# A nanobody against the helical face of ribosomal protein uL22

The surface this nanobody covers is mostly helical, with a short stretch of strand at one edge. Leucine, alanine and isoleucine side chains lie among polar and charged ones. It belongs to bacterial uL22, a protein of the large ribosomal subunit.

Target sequence: MQMQARYIPSEYRALYRYARISPRKARLVVDVVRNKQVDEALAILSTMPHRAARMVEKVIASALANAIDQQEPDPKKLHVVKIWVDEGPRLKRLRPISRGMATIIQRRMCHIGVHLGYPERG

Starting nanobody sequence: EVQLVESGGGLVQPGGSLTLSCAASGFPFRVYDMAWYRQAPGKKRELVAGILVSGGTDYMDSVKGRFTISRDNAKNSVYLQMNSLRAEDTAVYYCATKFDFSKSFREERFKLWGQGTLVTVSS

Predicted starting complex, target first:
């Protein structure tokens, strides 16, 4: 009889790299859903009109897909146990301001990471 | 548990109509793209219609204008309204969920499948 591996994943992870949104705007959204159950987090995000909310929904959905692929017995009970925003590279753009002149503007990006799992018992 | 369950299949005469339903459970349905596929005996499974989270839809050419895919996130369900049915529409119809961010409806992107519902179009 083959023994299954004793390891049962306690966390499921995803990373949304190079999100075209400023780290500040992304952090406002991730702070709202930190430590929430997945169903509650997605419900909160659905009421938010921000582009960052759509991006956070996608990263949570991706981590949850990984949980389902790994045979998580109860995906609905998973919580957002860790979620964070890292500053990404900036894109430099030339923007015309007058005849023969331009300015450099920077477009910010970020990386959004999530771990889904079960909260620690008190 | 995580599953998709199709219903609404049956026997119908050419020119008739059917509505297929697919109920999702055990996962947050509204954040994933969905599709209907079909497989006739001896043929490869083929995309019939897809619907994105955003509501955007895509159809195979032979069903455009006759079939309509829709979703109801409150009921965790996706539907396929089939009108003007033809004999070549006879197949087992499958509901499937795509778990990735791509907008592609290629079959390998779909990881969760229902068991299928049979549609027979015959006089």
């Amino acid at each position: 009889m083959q023994m299954q591996a004793r390891y049962i994943p306690s966390e499921y992870r995803a990373l949304y790299r190079y999100a075209r949104i400023s780290p500040r705007k992304a952090r406002l959204v991730v702070d709202v859903v930190r430590n929430k159950q997945v169903d509650e987090a997605l419900a909160i995000l659905s009421t938010m009109p921000h582009r960052a909310a759509r991006m956070v929904e996608k990263v949570i959905a991706s981590a949850l897909a990984n949980a389902i692929d790994q045979q998580e017995p109860d995906p609905k009970k998973l919580h957002v146990v860790k979620i964070w925003v890292d500053e990404g590279p900036r894109l430099k753009r030339l923007r015309p301001i007058s005849r023969g002149m331009a300015t450099i503007i920077q477009r910010r990006m970020c990386h959004i990471g999530v771990h889904l799992g079960y909260p620690e018992r008190g | 548990e995580v599953q998709l369950v199709e219903s609404g299949g049956g026997l119908v005469q050419p020119g008739g109509s059917l509505t297929l339903s697919c109920a999702a459970s055990g996962f947050p349905f509204r954040v994933y793209d969905m599709a209907w596929y079909r497989q006739a005996p001896g043929k490869k499974r083929e995309l019939v219609a897809g619907i994105l989270v955003s509501g955007g839809t895509d159809y195979m050419d032979s069903v455009k204008g006759r079939f309509t895919i829709s979703r109801d996130n409150a009921k965790n369900s996706v539907y396929l309204q089939m009108n003007s049915l033809r004999a070549e529409d006879t197949a087992v119809y499958y509901c499937a969920t795509k778990f990735d961010f791509s907008k592609s409806f290629r079959e390998e992107r779909f990881k969760l499948w229902g068991q299928g519902t049979l549609v027979t179009v015959s006089s």

All structures and binding changes described here are computed, not measured at the bench. Numbering runs sequentially along each chain and follows no antibody scheme. Mutations are always in the binder, and each round builds on the current lead, the best design so far.

At the start, the binder's CDR1 loop lays F27, P28, R30, V31 and Y32 against the target. From CDR3, F99 meets target A65 and I68, and F101 meets target K58 and S62. Framework residue V2 touches target I68 and P75.

## CDR1 and the surface around target A61

Round 1 makes the mutation Y32D, which lowers predicted binding. The tyrosine rests on target A61 and hydrogen-bonds to its backbone, whereas aspartate forms a salt bridge with target K58. The binder shifts, gaining CDR3 contacts but losing some made by V2, P28 and R30. The new charge pair apparently cannot make up for the missing ring.

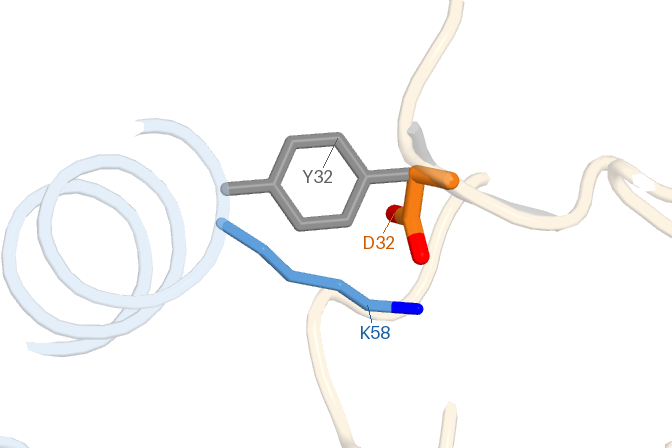
Y32D near target K58, with the old binder laid onto the new pose, the old side chain in gray, the new one in orange and the target residue in blue. Each close-up shows one of several predicted models, with close polar atoms joined by dashes; a bond that most other predictions lack is treated as absent in the text.

When V31W is introduced in round 2, predicted binding declines sharply. Valine sits against target L42 and A61, but with tryptophan the binder cannot be placed reliably. A likely explanation is that this hydrophobic spot has no room for so large a ring.

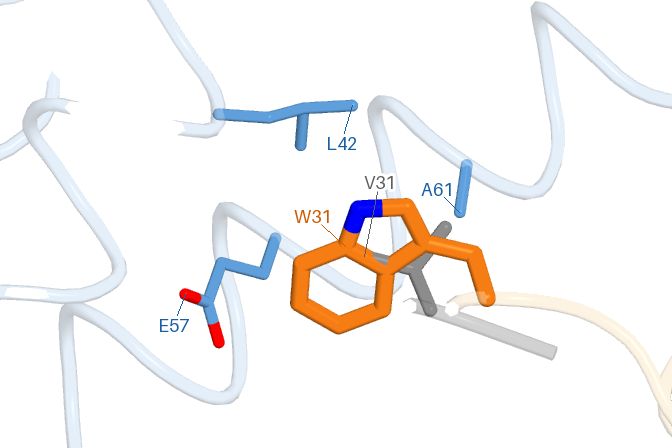
V31W with target L42, E57 and A61.

The R30F variant of round 3 is expected to associate far less readily than the current lead. Arginine touches target L42 and S46, hydrogen-bonds to the backbone of that leucine and forms a salt bridge with target E57. Phenylalanine can make neither polar interaction, which may be why no dependable binding arrangement emerges.

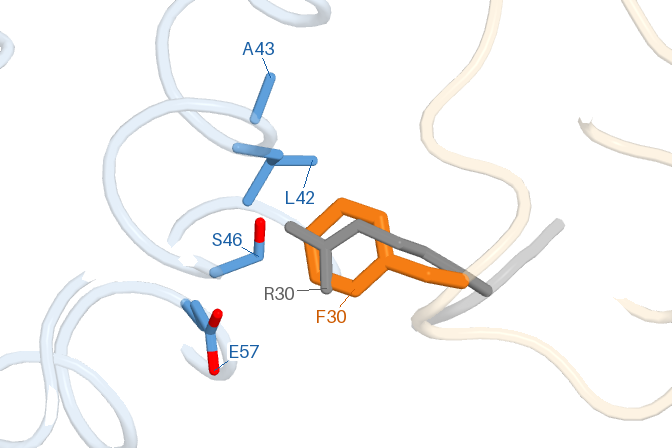
R30F with target L42, A43, S46 and E57.

Round 4 tries Y32F, which by computation may well bind as tightly as the current lead. Phenylalanine keeps the contact with target A61 and reaches target L64, although the hydrogen bonds from binder positions 32 and 30 to the target backbone disappear. This suggests that the ring matters more than its hydroxyl. The starting design remains the lead.

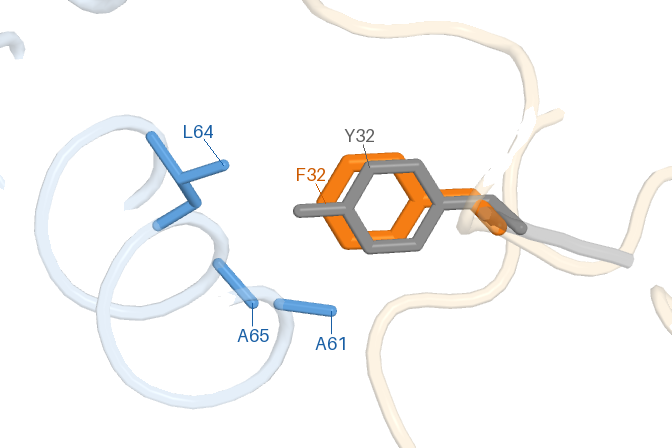
Y32F with target A61, L64 and A65.

## CDR3 along the helix from target K58 to D69

In round 5, the model says F99G strengthens the interface. Phenylalanine lies against target A65 and I68, while glycine only grazes target S62 and A65. The binder repositions, bringing its K111 against target D69. Removing the bulk may let the loop settle more comfortably: a side chain can make contacts and still be in the way. F99G is carried forward.

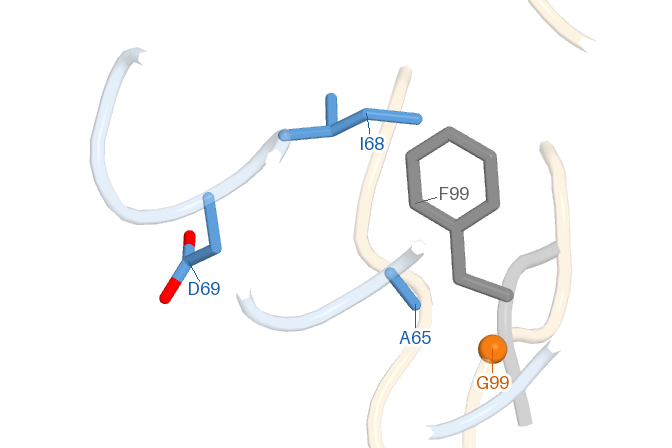
F99G with target A65, I68 and D69.

Round 6 combines K103D and R109N, and together they raise predicted binding. Neither original residue has a lasting contact with the target. D103 now forms a salt bridge with target K58, which also gains a hydrogen bond to the backbone of binder F101; N109 stays unengaged. Swapping a positive charge for a negative one near a lysine makes chemical sense, but neither mutation is tested alone. Both join the current lead.

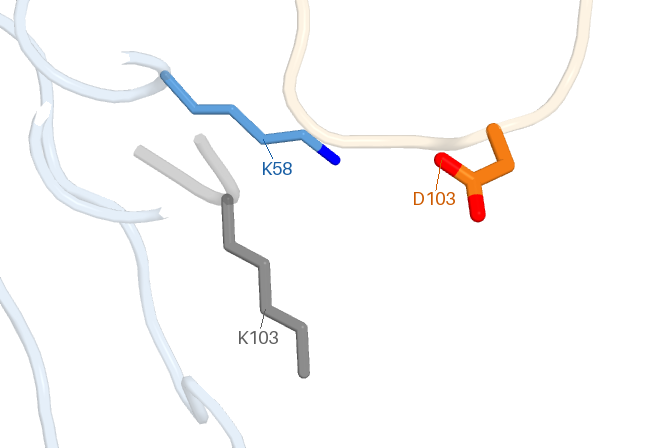
K103D near target K58, with the old binder laid onto the new pose.

## The loops around target L42, E57 and I68

When R30K enters the current lead in round 7, modelled binding declines steeply, and the complex has no trustworthy geometry. Lysine keeps the positive charge, so charge alone seems insufficient. Arginine's broad guanidinium group, with its several hydrogen-bond donors, may be needed to engage target E57 and the backbone of target L42 at once.

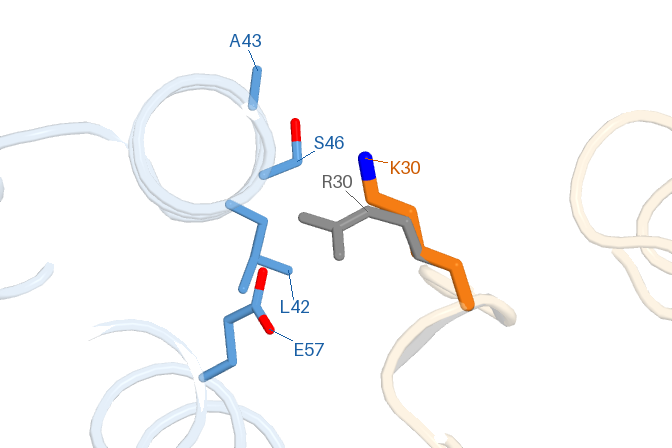
R30K with target L42, A43, S46 and E57.

Round 8 pairs P28S with K111R, giving a variant predicted to associate much less readily. Proline nestles against target L42, L64 and K76, whereas serine only brushes target D39 and L42. R111 keeps the lysine's hydrogen bond to target N66 and turns its contact with target D69 into a salt bridge. Binder F27 leaves target I68. The lost packing plausibly outweighs the new charge pair, though this round cannot separate the mutations.

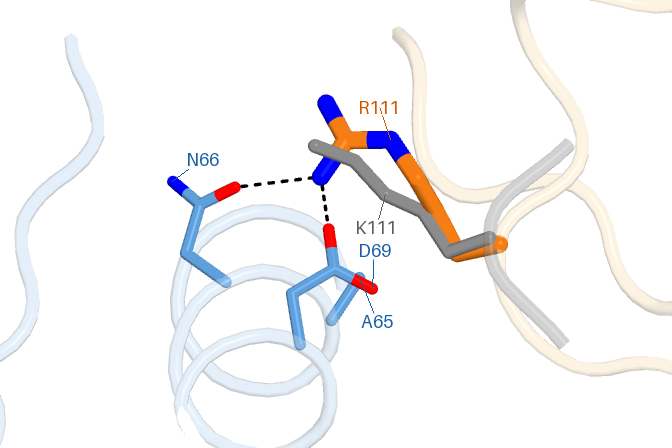
K111R with target A65, N66 and D69.

Taken together, P28W and G99R in round 9 are expected to make binding far less tight. Tryptophan keeps the proline's partners, adds target V38 and P75, and hydrogen-bonds to target D39. Arginine trades the glycine's backbone hydrogen bond with target S62 for one to the backbone of target A65, plus a salt bridge with target D69. Meanwhile binder V2, F27 and V31 each lose contact with a partner. The larger side chains may gain their contacts at their neighbors' expense.

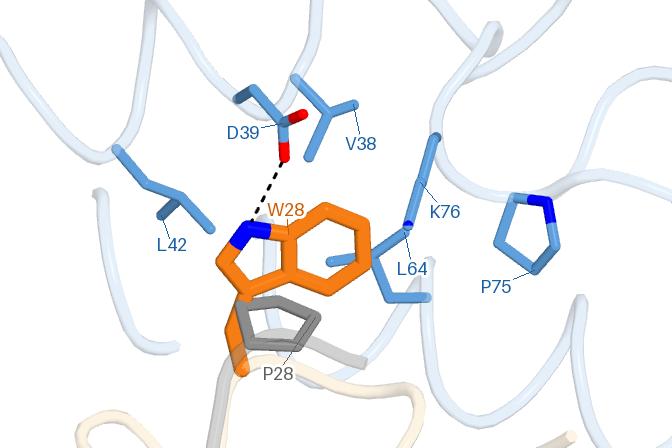
P28W with target V38, D39, L42, L64, P75 and K76.

For round 10, the model says F27D greatly weakens the interface. Phenylalanine leans on target I68, and the aspartate variant finds no reliable placement. A charge may be costly in this hydrophobic setting, or the ring may help hold CDR1 in shape.

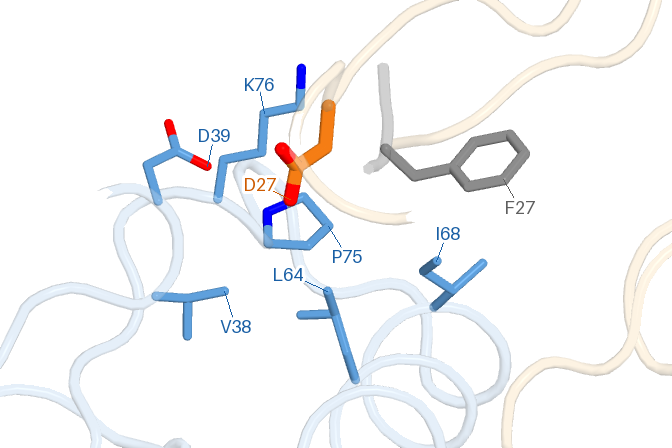
F27D laid onto the earlier design's pose, with target V38, D39, L64, I68, P75 and K76.

Round 11 brings R30Q and F101Y, which lower predicted binding by a wide margin. Glutamine holds none of the arginine's contacts, and binder V31 loses touch with target E57. Tyrosine keeps most of the phenylalanine's packing, giving up target V59 while hydrogen-bonding to the backbone of target L15. Earlier rounds make the loss of R30 the likelier cause, but F101Y may contribute.

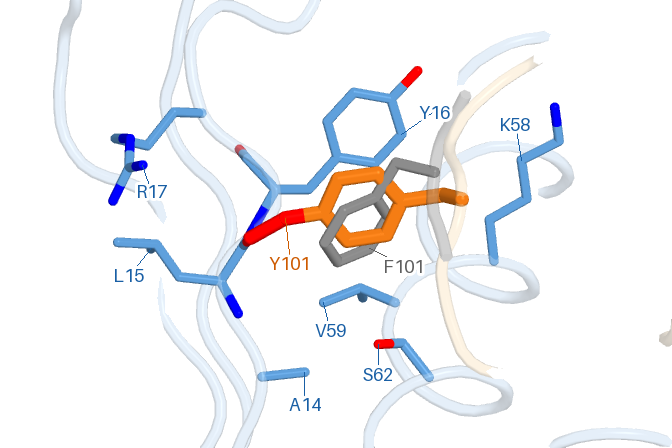
F101Y with target residues including L15, Y16, K58, V59 and S62.

When P28S is introduced alone in round 12, computed binding falls sharply. Serine again trades the proline's fit against target L42, L64 and K76 for glancing contact with target D39 and L42, and a new contact between binder L112 and target I68 does not compensate. P28S is therefore enough to produce a loss like that of round 8. Proline probably supplies both a compact nonpolar surface and a stiff loop backbone.

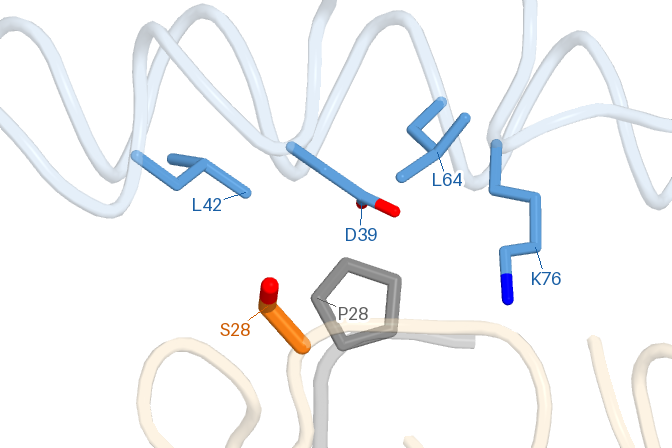
P28S with target D39, L42, L64 and K76.

## The helix around target S62 and its surroundings

The G99S variant of round 13 is predicted to associate more readily than the current lead. Glycine's backbone hydrogen bond to target S62 gives way to light contact between the serine and target A61, S62 and A65. Binder F27 parts from target I68, and target K58 loses both its hydrogen bond to binder F101 and its salt bridge with binder D103. These contacts do not explain the gain. G99S is carried forward.

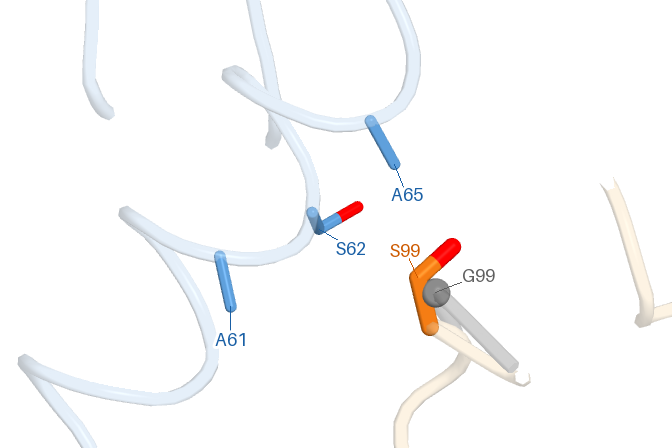
G99S with target A61, S62 and A65.

Round 14 combines Y32H and S99R, a variant expected to bind far less tightly. Y32 and S99 both lie by target A61 in the current lead, but the new variant cannot be positioned with confidence. A more polar ring at 32, crowding at 99, or both could be responsible.

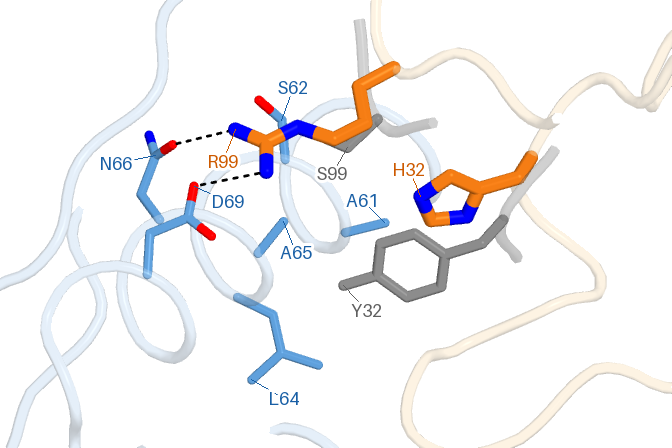
Y32H and S99R with target A61, S62, L64, A65, N66 and D69.

In round 15, the model says V31L with F101E severely weakens the interface. Leucine keeps the valine's partners, target L42, E57 and A61. Glutamate, however, abandons the patch that phenylalanine covers, formed by target L15, Y16, K58, V59 and S62. The binder shifts, with F27 and P28 gaining contacts and R30 leaving target S46. Losing the ring is the more plausible cause, although neither mutation is isolated.

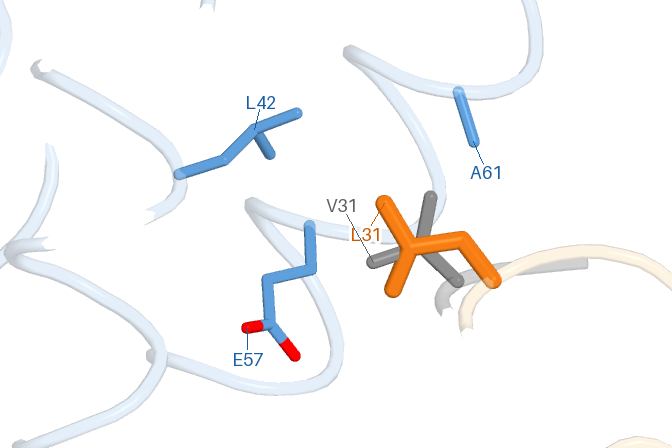
V31L with target L42, E57 and A61.

Round 16 tries Y32N with F101Y, and the pair greatly lowers predicted binding. Asparagine scarcely reaches target A61, where tyrosine both packs and hydrogen-bonds. Y101 retains all the phenylalanine's partners and adds a hydrogen bond to the backbone of target L15, while binder F27 and S99 also gain contacts. This points toward the missing ring at 32, but F101Y is never tried alone and cannot be assumed harmless.

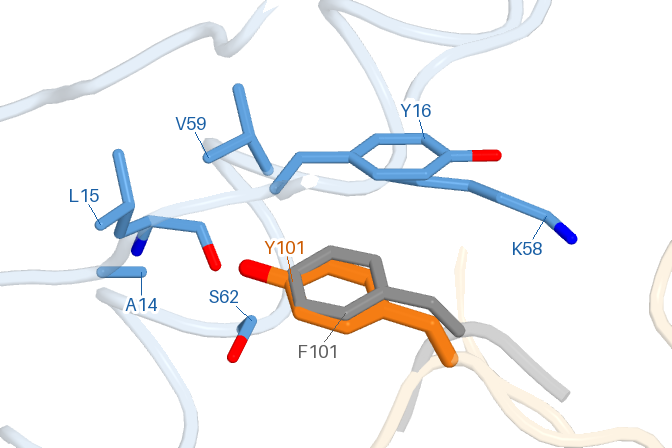
F101Y with target A14, L15, Y16, K58, V59 and S62.

## The flanks at target S46 and I68

When R30S is introduced in round 17, predicted binding drops steeply. The salt bridge to target E57, the hydrogen bond to target L42 and the contact with target S46 all vanish, though binder F27 returns to target I68. Serine is presumably too short to span these partners. As with phenylalanine and lysine, the result suggests a need for arginine's particular reach and bonding geometry.

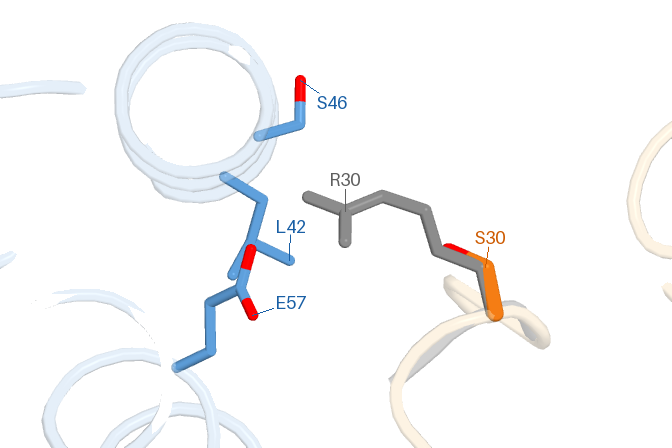
R30S with target L42, S46 and E57.

Round 18 makes S99F, which by computation binds less tightly than the current lead. The restored phenylalanine presses on target A65 and I68, where serine only skims the helix. Binder F27, P28 and Y32 gain contacts, while V31 loses target E57. The added contacts do not account for the decline, but it agrees with round 5 in suggesting that a small residue fits better here.

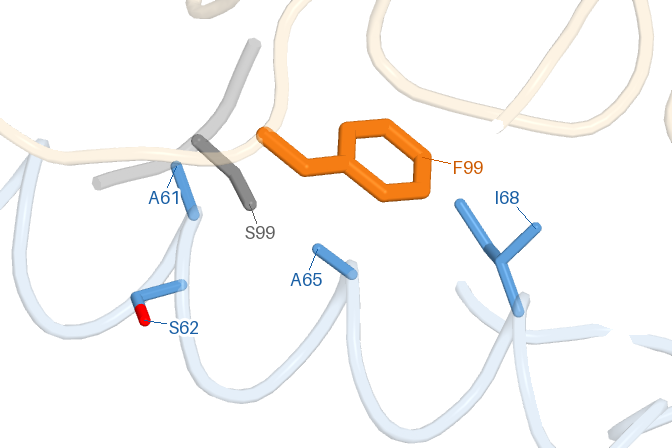
S99F with target A61, S62, A65 and I68.

## The interface as a whole

The best design overall is the lead from round 13. It differs from the start by F99S, K103D and R109N, is predicted to bind far better, and has a confidently modelled interface.

Final nanobody sequence: EVQLVESGGGLVQPGGSLTLSCAASGFPFRVYDMAWYRQAPGKKRELVAGILVSGGTDYMDSVKGRFTISRDNAKNSVYLQMNSLRAEDTAVYYCATKSDFSDSFREENFKLWGQGTLVTVSS

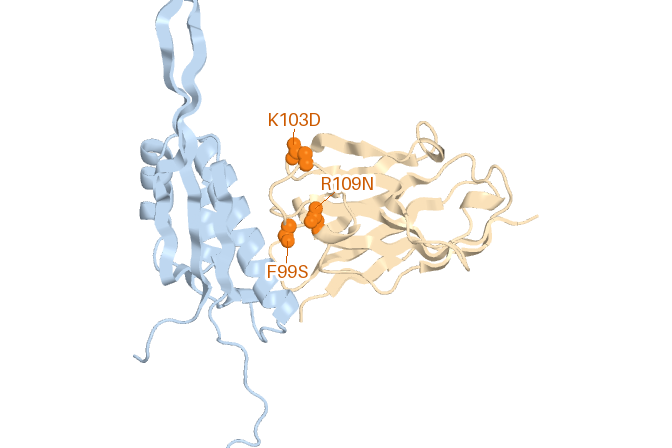
The whole final complex, with the target in pale blue, the binder in pale orange and the side chains that differ from the start as orange spheres.

In the binder's CDR1, the predictions favor proline at 28 against target L42 and L64, and arginine at 30 to link target E57 with the backbone of target L42. They also favor a compact hydrophobic residue such as valine at 31, and tyrosine or phenylalanine at 32 over target A61. Binder F27 is worth keeping even though its direct contact comes and goes.

In CDR3, they favor a small residue at 99, with serine ahead of glycine, and phenylalanine at 101 where the target's strand meets its helix. D103 and N109 are supported only as a pair, and neither has a steady contact in the final complex. Binder V2 and K111 complete the interface against target I68 and A65, respectively.

The predictions argue against replacing R30, even with lysine, against serine at 28, against large rings at 31 or 99, and against acidic residues in place of the interface aromatics. On this surface, extra contacts alone are a poor guide to predicted binding, and each side chain is best judged by how it fits alongside its neighbors.